Engineer: A histidine sits amid acidic residues on a helical face of our target, a cytochrome c domain-containing protein from Bacteroidota.

The target is: MKIIFYFLVIIIVSSSCNQQAQRTGALQSRIDSLEKKLATTYKPGFGEFMSSIQVHHAKLWFAGKNKNWELADFEIHEIGETLDAIKEYQNEREESKKIDMLKPALDAVNDAIQKKDSSLFNSSYLLLTSTCNNCHKAVNFGFNVVKVPDSPPFSNQAFK

The starting nanobody, numbered sequentially, is: QVQLVESGGGLVQAGGSLRLSCAASGRTFSKYSMAWFRQAPGKEREFVAAVRRKGRTLYADSVKGRFTISRDNAKNTVFLQMNSLKPEDTAVYYCAALDSVRFSTDPEDYGYWGQGTQVTVSS

Predicted complex (target, then binder):
């Protein structure tokens, strides 16, 4: 009787531990699946990212031209942030592999802004704009040509 | 420019946790991308994690899901929460700062470094 009771207690304890381990494994598998689904559920299109970059590229020019270096700093970092988002959310696309070619031009514009150097800002902005177009050509999107903007993009934005 | 001082290293058993802190000098902290690198004996310095000024993060594959980088711009501090530590995580951990608009995992791009803090994970 005591030996049978001891075996029954051991069996019950072992079953509880094994059942808990199986539930933990199943929960982890569900968590992994849900995290994978979540990572791909909100996935902005490449065109949506490029529209955001276009806005910041235009605002950046007028910020730097008006020597609003705080706004220029904000705008160049928004471009960089959006490019990093492309690498995260569009990593399977050939286009996302090409955006690293912008790094020298982005660094040059950032350097000009930190130095508050208008001449360097103008030349590095032209390099950035040219590099944007070279990236477009490299991914067979050369029909989409970006230029230095002629006018501010928004009538309700101050640049001074 | 910016000065960086790490703390929170030590000896911990495998499966344990540590929280590293990096105190940065000056008001310029908020403009930098902050990163953690590590260097094991006889190996090259390798990227661990980075956080942009606005909180976007990047992790090395070897630490993803176990480590969490965060920053507190009000306190000029960056943190590395290290969970589920393994013996291969043993290294000197360095805080680094980069004035760039993009992430970088290349230690040569980082202009400012701390002195490092030792993390030892025993089996």

Analyst: That is target H77, touched by binder R53 and V101. The binder's CDR2 loop pairs positive charges with nearby acids, while CDR3 reaches target I76, L83 and L106. All structures and binding effects here are a model's plausible guesses, not measurements.

Engineer: True or false: swapping R to N at position 53 and V to Q at position 101 weakens the binder.

Analyst: True, predicted binding is far weaker. Binder R53 had a salt bridge to target D73, and binder V101 lay against target I76 and L106. This candidate cannot be placed reliably, so its contacts are unknown.

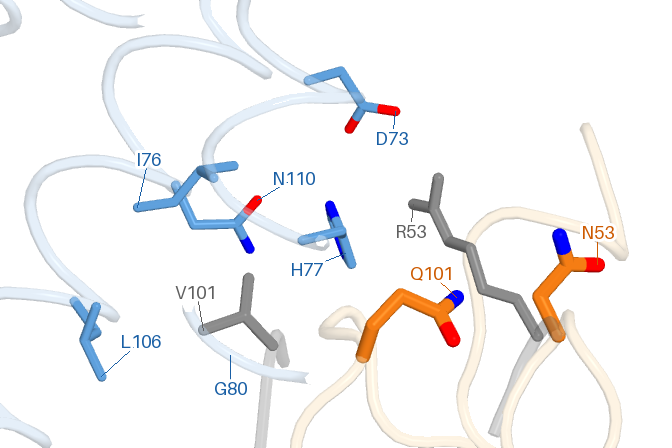
R to N at position 53 and V to Q at position 101, overlaid on the earlier pose near target D73, H77 and L106, with old side chains gray, new ones orange and target residues blue. These views use one predicted model apiece and draw its polar contacts as dashes; the text counts only contacts that most of the models share.

Engineer: How does S to G at position 100 look for binding?

Analyst: Promising: predicted binding improves, making this the baseline. A hydrogen bond to target D107 gives way to a backbone one to target H77. Glycine's flexibility may help the loop settle.

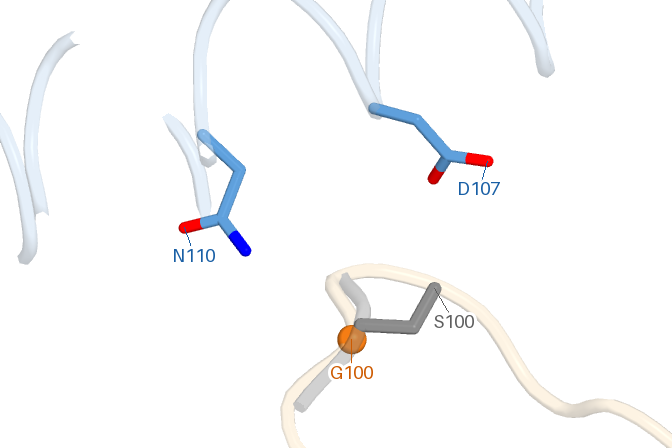
S to G at position 100, near target D107 and N110.

Engineer: Tell me if L to V at position 98 with R to L at position 102 compromises binding.

Analyst: It doesn't; modelled binding strengthens, and both swaps stay. Binder L102 gives up arginine's salt bridges to target D84 and D100 but nestles against G80, L83, K103 and L106, a largely greasy patch that plausibly suits leucine. Binder position 98 makes no lasting contact either way, though its contribution can't be separated.

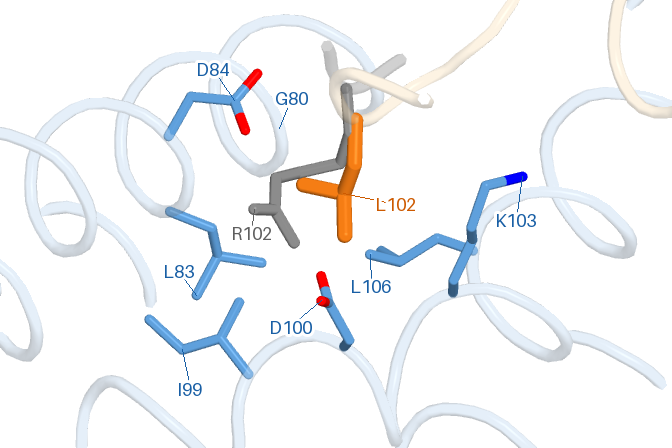
R to L at position 102, near target L83 and L106.

Engineer: How would binding shift with K to R at position 54?

Analyst: It is expected to stay about level, so the baseline stands. Either positive side chain pairs with target E78.

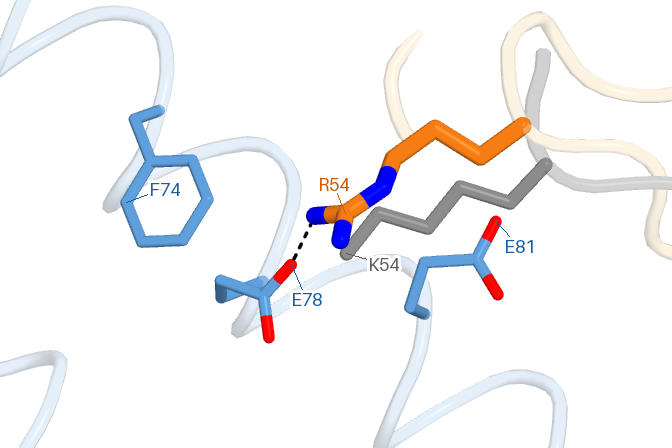
K to R at position 54, near target E78.

Engineer: True or false: L to V at position 102 weakens binding.

Analyst: False; predicted binding barely shifts, and leucine stays. Valine still covers target G80, L83 and K103, trading L106 for D84, so a smaller hydrophobic group seems adequate.

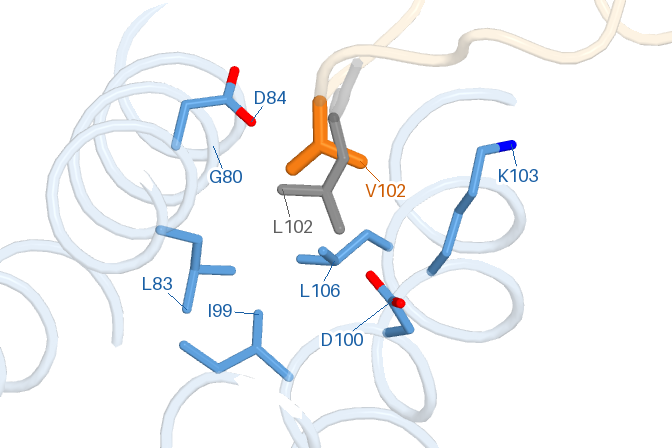
L to V at position 102, near target G80, L83 and K103.

Engineer: How do S to T at position 33 and R to K at position 52 look?

Analyst: Promising: computed binding improves, and both join the baseline. Binder R52 was by now pairing only with target D84; lysine keeps that and also rests against target E81, forming a salt bridge. That may explain the gain, although binder position 33, without steady contact before or after, could help indirectly.

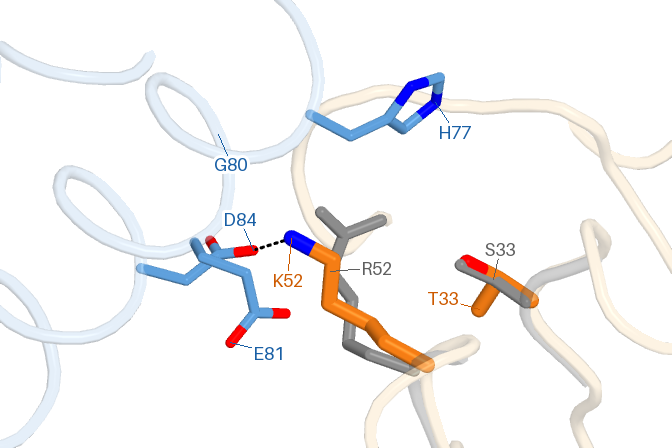
R to K at position 52 and S to T at position 33, with target E81 and D84.

Engineer: Tell me if V to H at position 101 with D to Y at position 109 compromises binding.

Analyst: Yes, severely, in the prediction. Histidine gains a hydrogen bond to target N110 but loses valine's contact with L106. Tyrosine exchanges a salt bridge with target K103 for packing and a hydrogen bond to D107. A bulky polar group may fit valine's spot poorly, but either swap could be responsible.

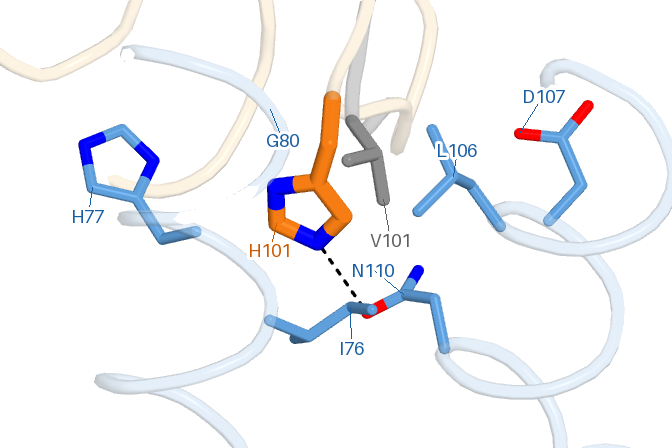
V to H at position 101, near target I76, L106 and N110.

Engineer: How would binding shift with D to Y at position 99 and F to I at position 103?

Analyst: Hardly at all, by prediction, so neither is kept. Tyrosine loses aspartate's side-chain hydrogen bond to target N110 while reaching D73, H77 and Q114. Isoleucine preserves phenylalanine's backbone hydrogen bond to target D84. Extra contacts need not bring a gain.

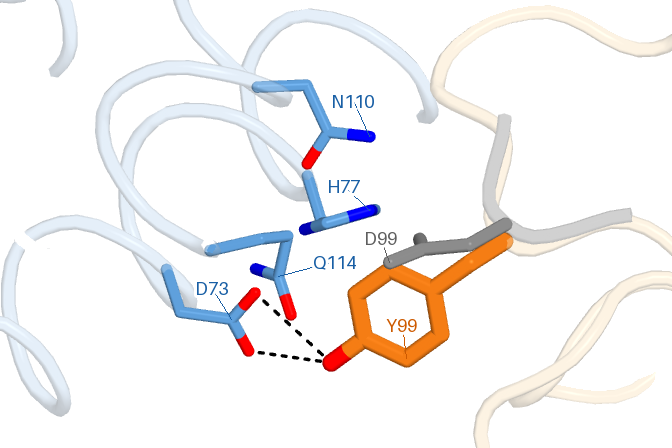
D to Y at position 99, near target D73, H77 and Q114.

Engineer: True or false: D to S at position 109 weakens binding.

Analyst: False; modelled binding barely moves, and the baseline holds. Serine only grazes target K103, so aspartate's salt bridge there appears dispensable.

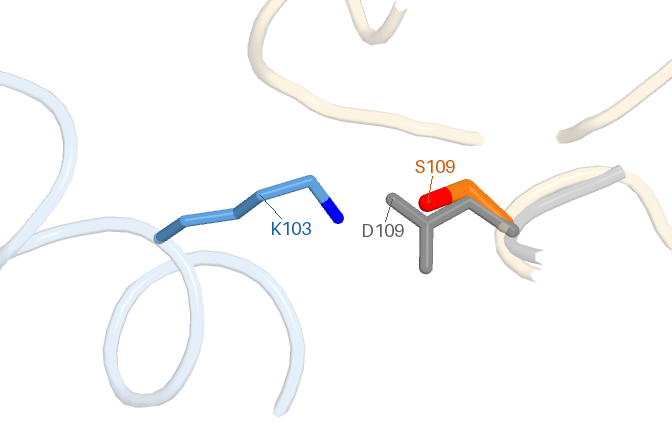
D to S at position 109, near target K103.

Engineer: How does R to P at position 56 look?

Analyst: Poor; predicted binding deteriorates. Arginine bridged target E81 and E88, whereas proline just brushes E81, and binder K52 loses its bridge to that acid too. Lost charge pairing is the likely cost.

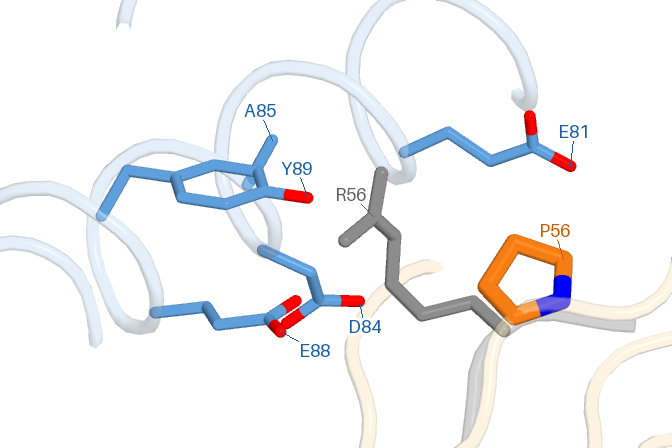
R to P at position 56, near target E81 and E88.

Engineer: Tell me if R to H at position 53 with G to L at position 100 compromises binding.

Analyst: Yes, computed binding is compromised. Shorter, mostly neutral histidine loses arginine's hold on target D73 and H77, a plausible cause. Leucine, like glycine, only skims the target, but might also disturb the loop.

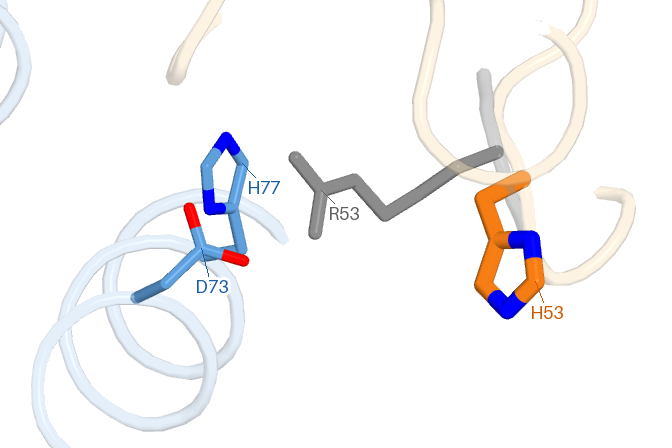
R to H at position 53, near target D73 and H77.

Engineer: How would binding shift with V to M at position 101 and F to Y at position 103?

Analyst: It is predicted to weaken greatly. Methionine retains valine's partners and adds target H77 and D107, while tyrosine holds target D84 as before. Binder R56 slips off that aspartate, but the contacts don't explain so large a drop.

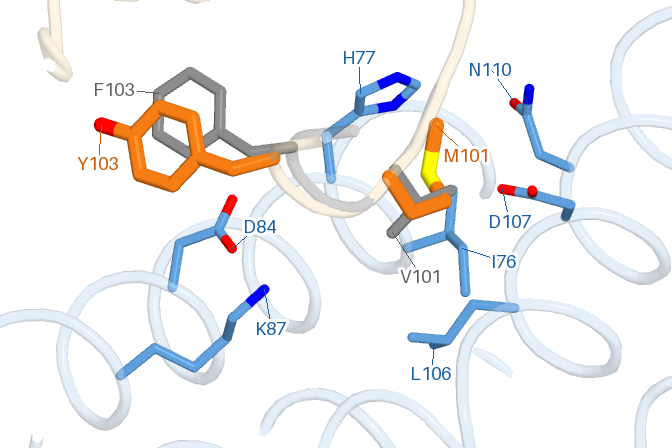
V to M at position 101 and F to Y at position 103, near target I76, D84 and L106.

Engineer: True or false: K to Y at position 52 with F to H at position 103 weakens binding.

Analyst: True, the candidate is modelled as far weaker. Tyrosine forfeits lysine's salt bridges to target E81 and D84, while histidine keeps phenylalanine's contacts and adds a hydrogen bond to target D84. The missing charge seems the likelier cause.

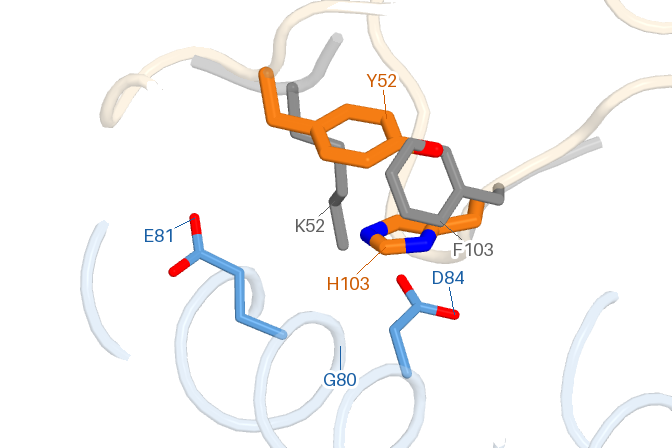
K to Y at position 52 and F to H at position 103, near target E81 and D84.

Engineer: How do R to L at position 53 and S to N at position 104 look?

Analyst: Poor; expected binding declines. Leucine cannot reproduce arginine's polar bonds to target D73 and H77, which probably matters more than binder position 104, where either residue scarcely reaches target K103.

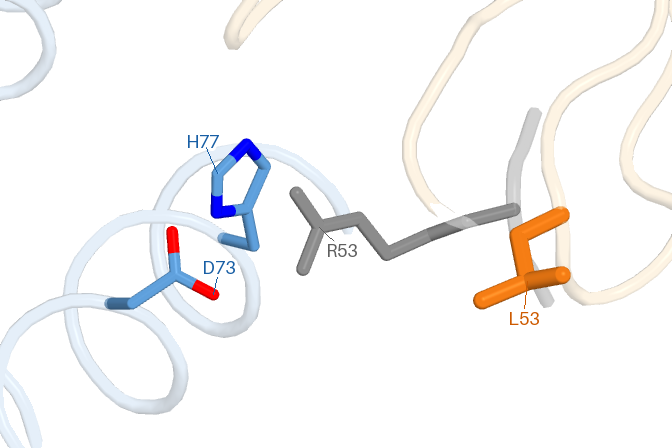
R to L at position 53, near target D73 and H77.

Engineer: Tell me if R to Y at position 56 compromises binding.

Analyst: Yes, predicted binding falls sharply. Tyrosine lies against target E81, A85 and Y89 but cannot replace the salt bridges to E81 and E88. Binder K52 and R53 also lose their bridges to target E81 and D73, respectively, suggesting that the disruption spreads along CDR2.

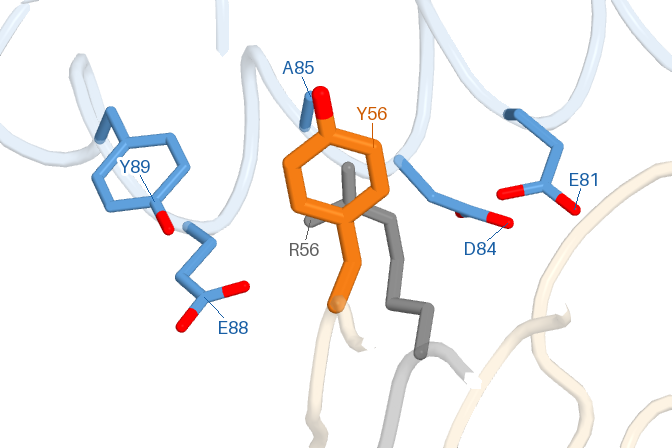
R to Y at position 56, near target E81, E88 and Y89.

Engineer: How would binding shift with R to Y at position 53 and L to H at position 102?

Analyst: It is expected to weaken greatly. Tyrosine lets go of target D73 and H77, and histidine leaves target G80 and L83 while hydrogen bonding to D107. Lost charge pairing and lost hydrophobic packing may both contribute.

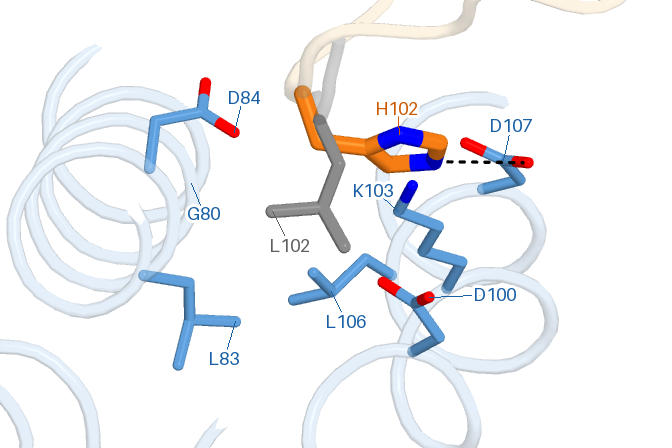
L to H at position 102, near target L83, L106 and D107.

Engineer: True or false: F to L at position 103 weakens binding.

Analyst: False; computed binding is about the same, and phenylalanine stays. Leucine keeps the packing and backbone hydrogen bond with target D84, so the ring seems unnecessary.

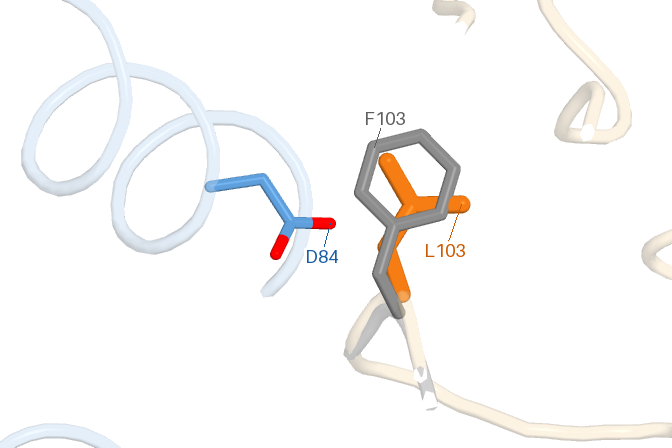
F to L at position 103, near target D84.

Engineer: Which candidate comes out best overall?

Analyst: The baseline carrying binder T33, K52, V98, G100 and L102. Its interface is confidently modelled, and it is predicted to bind far better than the start.

Its sequence is: QVQLVESGGGLVQAGGSLRLSCAASGRTFSKYTMAWFRQAPGKEREFVAAVKRKGRTLYADSVKGRFTISRDNAKNTVFLQMNSLKPEDTAVYYCAAVDGVLFSTDPEDYGYWGQGTQVTVSS

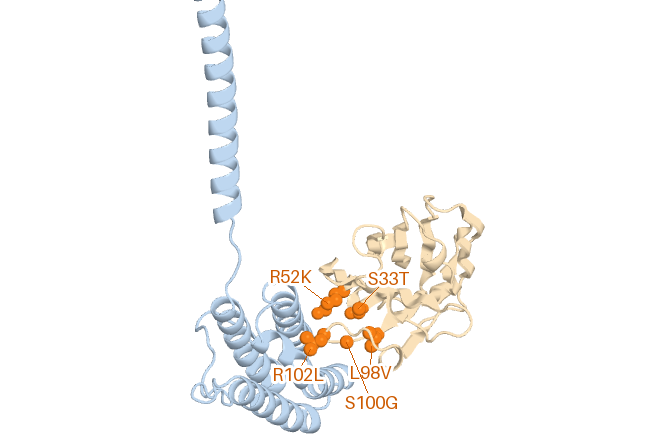
The final complex, with the target pale blue, the binder pale orange and side chains that differ from the start as orange spheres.

Engineer: What does this target want from a binder?

Analyst: The predictions favor a positive CDR2 facing the target's acids: binder K52 against target E81 and D84, binder R53 against target D73 and H77, lysine or arginine at binder position 54 against target E78, and binder R56 against target E81 and E88.

In CDR3, they favor glycine at position 100 and compact hydrophobic groups beside it: valine at 101 against target I76 and L106, and leucine or valine at 102 against target G80 and L83. Binder position 103 bonds to target D84 through its backbone and accepts phenylalanine, leucine or, apparently, isoleucine.

They argue against removing the charge at binder positions 52, 53 or 56, or putting something larger or polar at 101. Of those warnings, only the one for position 56 rests on single swaps; the rest are inferred from paired ones.